Engineer: A phenylalanine on a target loop lies at the heart of this site, with both VH and VL of our antibody Fv gathered around it. The target is snaclec EMS16 subunit beta-like, from Doryrhamphus excisus.

Its sequence is: MKDNGVCCPEGWTQLNDRCYIVQSDRRNFSDAESICNIIGGNLASIRDAVENVVVFQLAQSENEIPAWIGLHNAFDDGMLFWTDGTVFDFSALVDPFSPGASCAVMGTAFWSAQSCGLELPFVCLRESSCYKK

The starting Fv is: VH: QVQLKESGPGLVAPSQSLSITCTVSGFPLSNYAVNWVRQPPGKGLEWLGMIALMGFTAYNSALKSRLSISKDNSKSQVFLKMNSLHTDDTARYYCARLQKYSMKYWGQGTTLTVSS VL: DIQMTQSPASLSASVGETVTITCRASGNVYIYLAWYQQKQGKSPQLLVYYASDLADGVPSRFSGSGSGTQYSLKINSLQPEDFGSYYCQHSFDGSWTFGGGTKLEIK

Predicted structure:
């Protein structure tokens, strides 16, 4: 359902109930998350194949690949979480997480584990103000 | 040690379906993506598709309508199914474990002959 | 889909020579490019991943290079065990296509 108001902030790309923006600054994972929080969102979570394609194409079109997304092994216990609290039930991960590689990178349309200290561009996500469930 | 082994029917008639099983050992299938690759006699390698850790699949776009990849983590098995076989599908079929966007560990391959 | 054009299709060389095999991608594959060696009757073996990183156990006479759409595998001081077929593959987008292969034969 569409409203006549502004659905995403200027410069953000809308898909359904979500807004995305690529950040070209190169930051480690925690700093990237903090920057996304400051602009009202989180590192991007991805719920399905459609969101995955859109986020990938957006980062690719900005020539900001590889990029951080919000998946990580927060407690080093093998459990994976999105920083925004979205349920982790869709995954395009093709490399396992391991000690020293606990944060997820979108390097292609697939994801891999990487050192959380690596400085990369990143994708932020926030909720669209116009979308109705 | 990491091992992958393909098993299949060997000989199949045209128009029928192929089912090949990749049985893996030495790693949990829930933690690694597995690729399928084939090689017709005397020809090059052709990527068929893969299944990622949690079941996401991708396929060679030219073959996508005829391919299905699935797995059973508890049995350590990955399955390749291909419908509507042609004689051009005669090849050696490999499964391989993905790591760092590449395939270090390969099965020995199994030969499929499609002939009437 | 991104197509990989591998050249040459065949190459004859002597032990001790240095050879270079190239792959050209129809679109940017960044670092997502691998090289494989296949000896007759055997499964492929990984040589290089991420365009330039040697896989474990691969001799240092092998090296990969390139970015964007141009990639190369260089083999310094060929040894008898290096003869066989070589393939590049991208793992970036769409279908993860292989190059057509290069058959390296003893001269």
């Amino acid at each position: 359902m569409k409203d006549n108001g502004v659905c995403c902030p200027e410069g953000w790309t809308q898909l359904n109930d979500r807004c995305y923006i690529v950040q070209s600054d190169r930051r480690n994972f925690s700093d990237a998350e903090s920057i996304c929080n400051i602009i009202g969102g989180n590192l991007a979570s991805i719920r399905d194949a459609v969101e995955n394609v859109v986020v990938f194409q957006l980062a690719q079109s900005e020539n900001e690949i590889p990029a951080w997304i919000g998946l990580h092994n927060a407690f080093d216990d093998g459990m994976l979480f999105w920083t925004d609290g979205t349920v982790f039930d869709f995954s395009a991960l093709v490399d396992p997480f391991s000690p020293g590689a606990s944060c997820a990178v979108m390097g292609t349309a697939f994801w891999s584990a990487q050192s959380c200290g690596l400085e990369l561009p990143f994708v932020c996500l926030r909720e669209s103000s116009c979308y109705k469930k | 040690q990491v091992q992958l082994k393909e098993s299949g029917p060997g000989l199949v008639a045209p128009s029928q379906s192929l089912s090949i099983t990749c049985t893996v050992s030495g790693f949990p299938l829930s933690n690694y993506a597995v690729n399928w690759v084939r090689q017709p006699p005397g020809k090059g390698l052709e990527w068929l598709g893969m299944i990622a850790l949690m079941g996401f699949t991708a396929y060679n776009s030219a073959l996508k309508s005829r391919l299905s990849i699935s797995k059973d983590n508890s049995k350590s098995q990955v399955f390749l199914k291909m419908n509507s076989l042609h004689t051009d599908d005669t090849a050696r079929y490999y499964c391989a474990r993905l790591q760092k966007y590449s395939m270090k560990y390969w099965g020995q391959g199994t030969t499929l002959t499609v002939s009437s | 889909d991104i197509q990989m054009t591998q050249s040459p299709a065949s190459l004859s060389a002597s032990v001790g020579e240095t050879v270079t095999i190239t792959c050209r991608a129809s679109g940017n594959v960044y670092i997502y490019l691998a090289w494989y060696q296949q000896k007759q009757g055997k499964s492929p073996q990984l040589l290089v991943y991420y365009a330039s990183d040697l896989a474990d156990g691969v001799p240092s006479r092998f090296s990969g290079s390139g970015s964007g759409t141009q990639y190369s595998l260089k083999i310094n001081s060929l040894q008898p065990e290096d003869f066989g077929s070589y393939y590049c593959q991208h793992s970036f987008d769409g279908s993860w296509t292989f190059g057509g292969g290069t058959k390296l034969e003893i001269k």

Numbering runs sequentially along each chain, with no antibody scheme. How does the Fv sit?

Analyst: Every structure and binding outcome here is a prediction, with no measured affinity behind it. Your phenylalanine is target F110. VH covers it and the target loop from F90 to P96. VL meets it too, along with target G107, T108, N63 and I65, and reaches F56 and Q60 on a target helix.

Engineer: Call the best design so far the parent, and build each mutant on it. What does VH F56L do?

Analyst: Predicted binding is much stronger, and this mutant becomes the parent. In CDR-H2, the leucine rests against target F90, A92 and F110, just as the phenylalanine does, so the contacts alone don't explain the gain. A smaller, more flexible hydrophobic side chain may fit more comfortably between the target's rings.

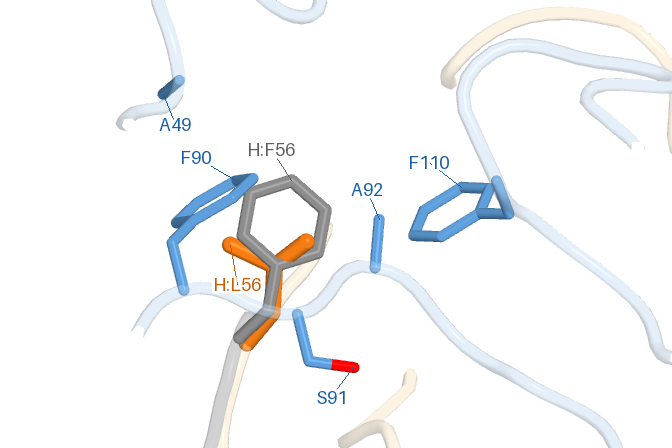
VH F56L beside target F90, A92 and F110, with the old side chain gray, the new one orange and target residues blue. Each close-up shows one of several predicted models, with close polar atoms joined by dashes; the text follows the consensus of the predictions, so the two can differ.

Engineer: What about VL N28Y?

Analyst: Predicted binding is about the same, so the parent stays. This CDR-L1 asparagine only grazes target N63, and the tyrosine finds no lasting partner. Nearby, VL Y30 loses its packing against target I65, at no evident cost.

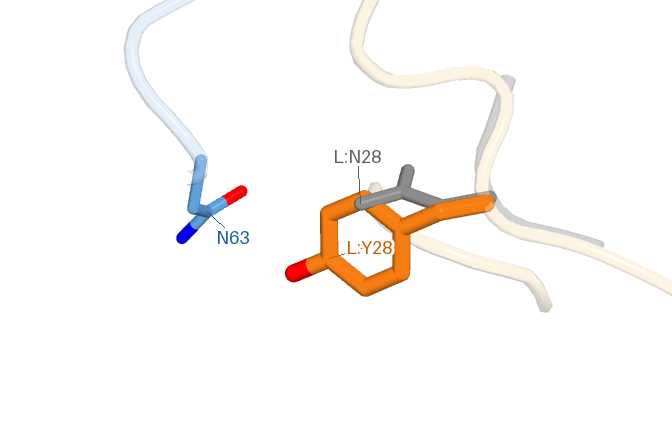
VL N28Y near target N63.

Engineer: And VH L56V?

Analyst: That mutant is predicted to bind more weakly, and leucine stays. Valine keeps target F90 but loses A92 and F110, and a new contact between VL D93 and target F56 doesn't compensate. Valine is probably too short to span this patch.

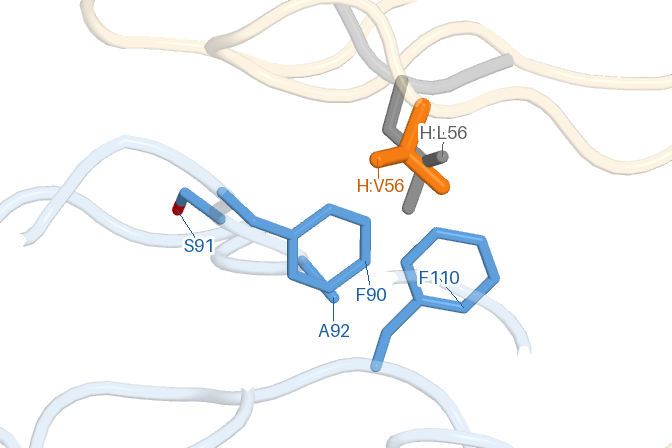
VH L56V with target F90, S91, A92 and F110.

Engineer: How does VL S91N fare?

Analyst: The modelled interface deteriorates sharply, and the swap is dropped. The CDR-L3 serine just brushes target T108. With asparagine there is no reliable placement of the Fv, so I can't describe new contacts. There may be little room for a larger side chain.

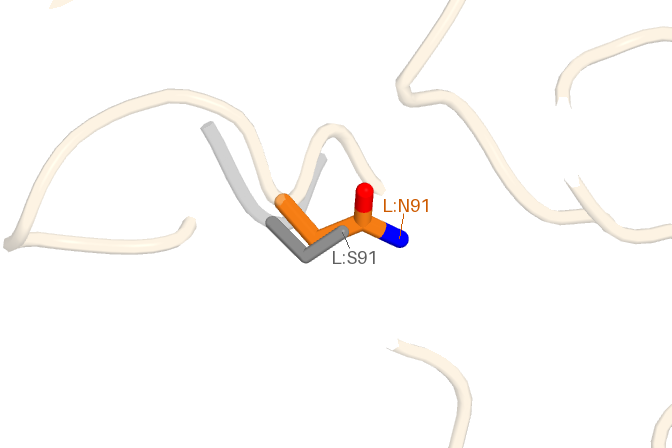
VL S91N, with no target residue close enough to be drawn.

Engineer: Suppose we combine VH A33E and VH L53R.

Analyst: Predicted binding is far weaker, so neither is kept. In the parent, VH A33 in CDR-H1 touches target V94, and VH L53 in CDR-H2 lies against target L93 and V94. The mutant's binding arrangement is too uncertain to read. Burying charges against that greasy stretch is plausibly costly, but I can't blame either swap alone.

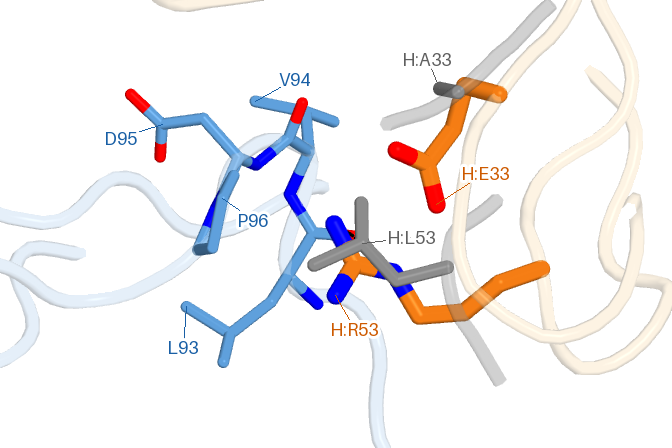
VH A33E and L53R by target L93, V94, D95 and P96.

Engineer: What happens with VL Y30A?

Analyst: It is predicted to bind more weakly, and the parent stands. The CDR-L1 tyrosine hydrogen-bonds to target N63 and leans on I65, while alanine holds neither. Elsewhere, VL F92 loses target T108 and VL W96 loses target F110, although VH A52 picks up target F110 and VL D93 gains target F56. I infer that a contact from this position helps seat VL.

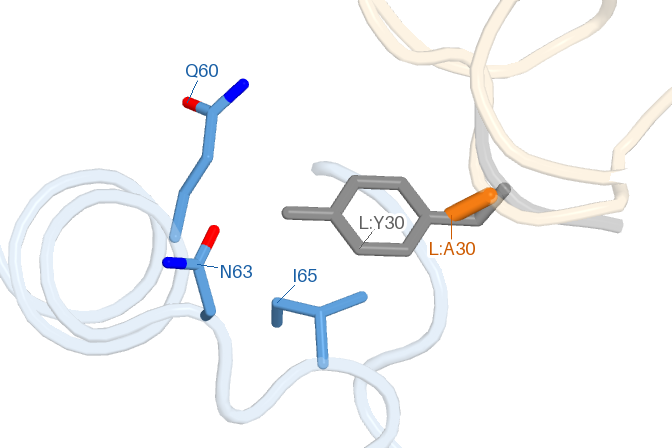
VL Y30A with target Q60, N63 and I65.

Engineer: And VH N31M, in CDR-H1?

Analyst: The modelled interface is essentially no better or worse, and the swap isn't carried forward. Methionine turns a glancing touch on target P96 into real packing, and VH A52 gains target F110. Extra contact need not mean stronger predicted binding.

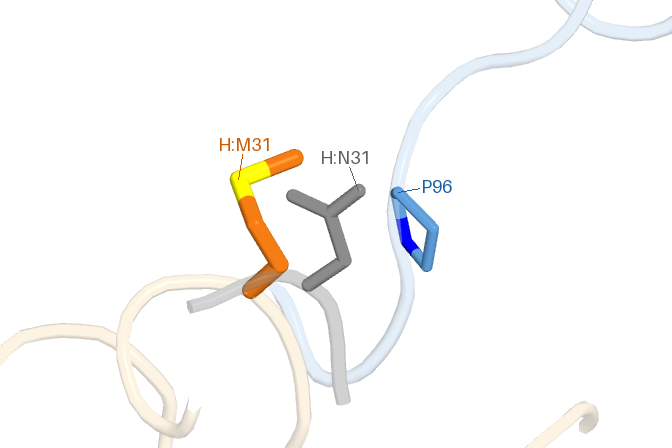
VH N31M next to target P96.

Engineer: What do VH L56Y and VH Y101S do together?

Analyst: Predicted binding is much weaker, and both are discarded. The parent's VH L56 sits against target F90, A92 and F110. VH Y101, in CDR-H3, contacts target V94, T108 and S112 and hydrogen-bonds to the F110 backbone. The mutant has no trustworthy pose. Serine probably can't cover the tyrosine's ground, and a ring at VH 56 may crowd its patch, but the two effects aren't separated.

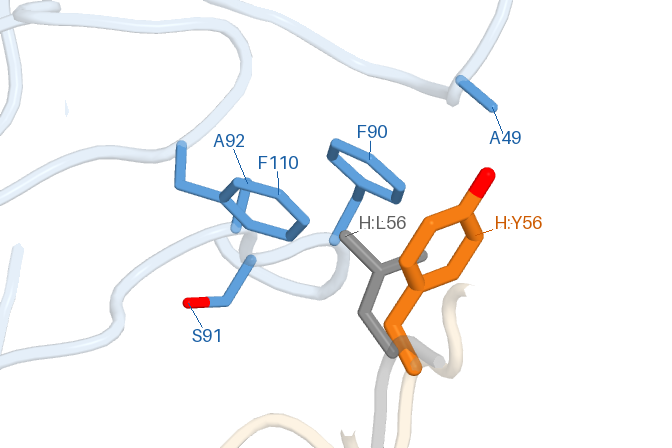
VH L56Y, laid onto the parent's pose, near target F90, A92 and F110.

Engineer: How about VH A52P?

Analyst: The modelled interface deteriorates, so the parent is unchanged. Alanine and proline both only skim target L93 and V94. The differences lie elsewhere: VH L56 loses target A92 and F110, while VH Y101 loses target S112 and gains a hydrogen bond to target T108. Proline's constrained backbone may reshape CDR-H2 enough to displace the leucine.

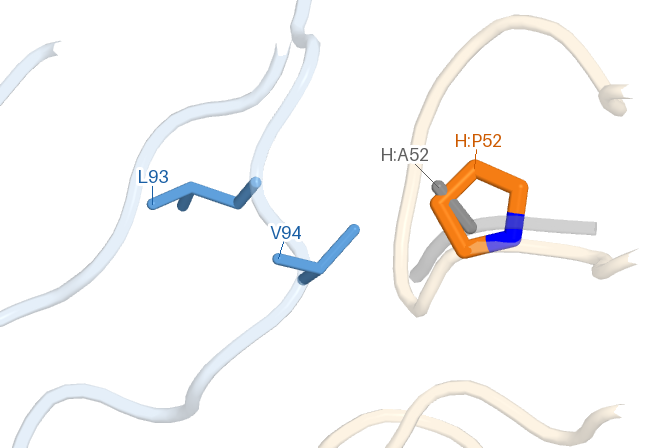
VH A52P beside target L93 and V94.

Engineer: And VH A52L with VH M54A?

Analyst: This mutant is predicted to bind more tightly, and it becomes the parent. VH L52 settles against target A92, L93, V94 and F110, a surface the alanine hardly reaches. VH A54 gives up the methionine's packing on target F88 and S91, keeping only a faint touch on S91. VH Y101 gains a hydrogen bond to target T108 but loses S112, and VH A33 and A58 ease off target V94 and F110, respectively. Filling the hydrophobic centre is a plausible cause, though neither swap appears alone.

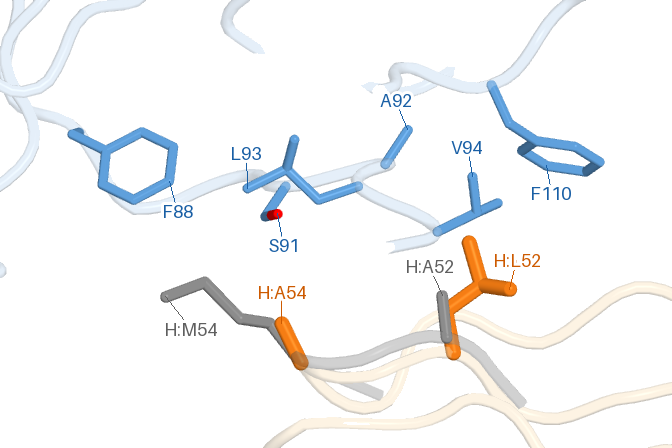
VH A52L and M54A with target F88, S91, A92, L93, V94 and F110.

Engineer: From there, what about VH A54S plus VH A58I?

Analyst: Predicted binding is far weaker, and both alanines stay. Each has only marginal contact in the parent. The serine hydrogen-bonds to the backbone of target S91, the isoleucine presses on target F110, and VL F92 gains a backbone hydrogen bond with target A109. Against that, VH L52 loses target V94. The added bulk may shift CDR-H2, but these contacts don't account for so large a drop.

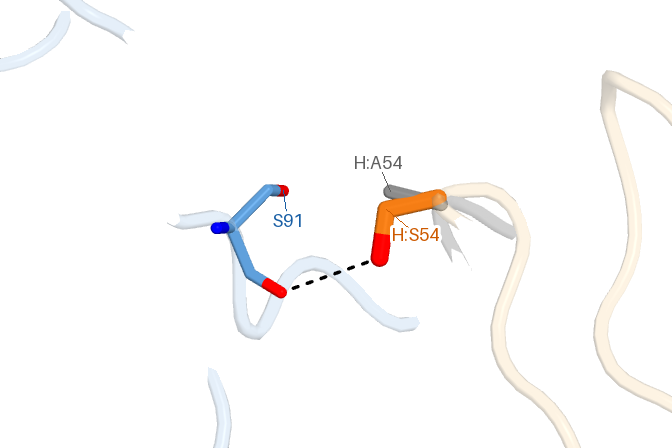
VH A54S next to target S91.

Engineer: What does VL Y30N give?

Analyst: The modelled interface improves, making this the new parent. By this stage the tyrosine only brushes target Q60 and N63, whereas asparagine hydrogen-bonds to the backbone of target I65. VH A58 regains target F110, and VL F92 makes a backbone-to-backbone hydrogen bond with target A109. Together with the alanine result, this suggests that the position benefits from a polar anchor and doesn't need a ring.

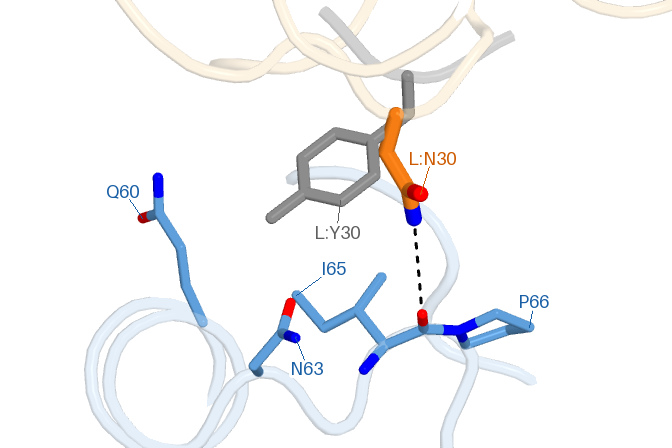
VL Y30N among target Q60, N63, I65 and P66.

Engineer: And VL G94T?

Analyst: There is no appreciable change in predicted binding, so glycine stays. This CDR-L3 position goes from skirting target A109 and F110 to packing against F110, and VH Y101 recovers target S112. Threonine seems tolerated without adding anything.

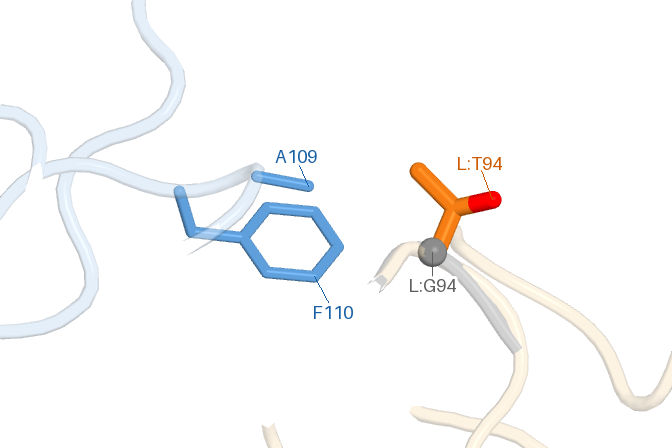
VL G94T by target A109 and F110.

Engineer: How does VH L53A come out?

Analyst: It is predicted to bind more weakly, and leucine is retained. The leucine lies along target V94, D95 and P96, while alanine has no steady contact. VH N31 also loses target P96, and VH L52 loses target V94, so the leucine probably helps hold its neighbours against that loop.

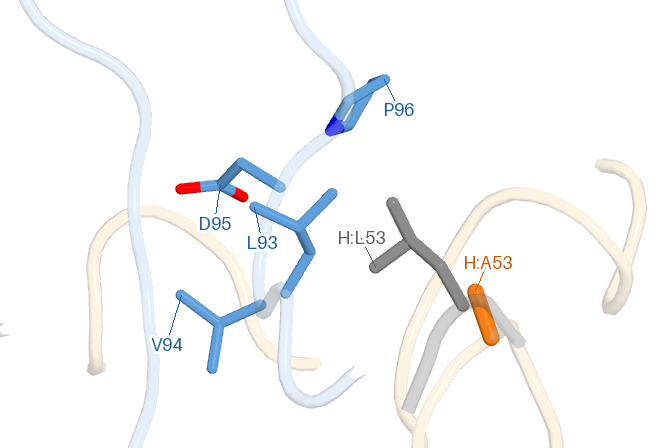
VH L53A with target L93, V94, D95 and P96.

Engineer: Which design is best overall?

Analyst: The one carrying VH A52L, M54A and F56L with VL Y30N. Its predicted binding is much stronger than the starting Fv's, and its interface is modelled with confidence.

Its sequence is: VH: QVQLKESGPGLVAPSQSLSITCTVSGFPLSNYAVNWVRQPPGKGLEWLGMILLAGLTAYNSALKSRLSISKDNSKSQVFLKMNSLHTDDTARYYCARLQKYSMKYWGQGTTLTVSS VL: DIQMTQSPASLSASVGETVTITCRASGNVNIYLAWYQQKQGKSPQLLVYYASDLADGVPSRFSGSGSGTQYSLKINSLQPEDFGSYYCQHSFDGSWTFGGGTKLEIK

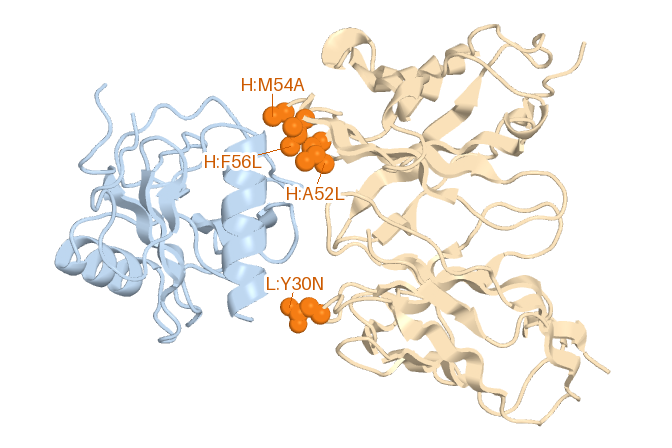
The whole final complex, with the target pale blue, the Fv pale orange and side chains that differ from the start as orange spheres.

Engineer: So what does this target want from a binder?

Analyst: The predictions favor well-fitted hydrophobic side chains over target F90, A92, V94, P96 and F110. Leucines at VH 52, 53 and 56 supply them, with alanine alongside at VH 54. VH Y101 bridges target V94 and T108 and bonds to the F110 backbone, while VH M50, VH A58 and VL W96 surround target F110. VL F92 covers target F56, Q60 and I65, and a short amide at VL 30 suits the backbone of target I65.

They disfavor shortening VH 53 or 56, proline at VH 52, alanine at VL 30 and asparagine at VL 91. As pairs, they also disfavor charges at VH 33 and 53, tyrosine at VH 56 with serine at VH 101, and serine at VH 54 with isoleucine at VH 58. Preserving the fit around target V94 and F110 appears to matter more than adding contacts.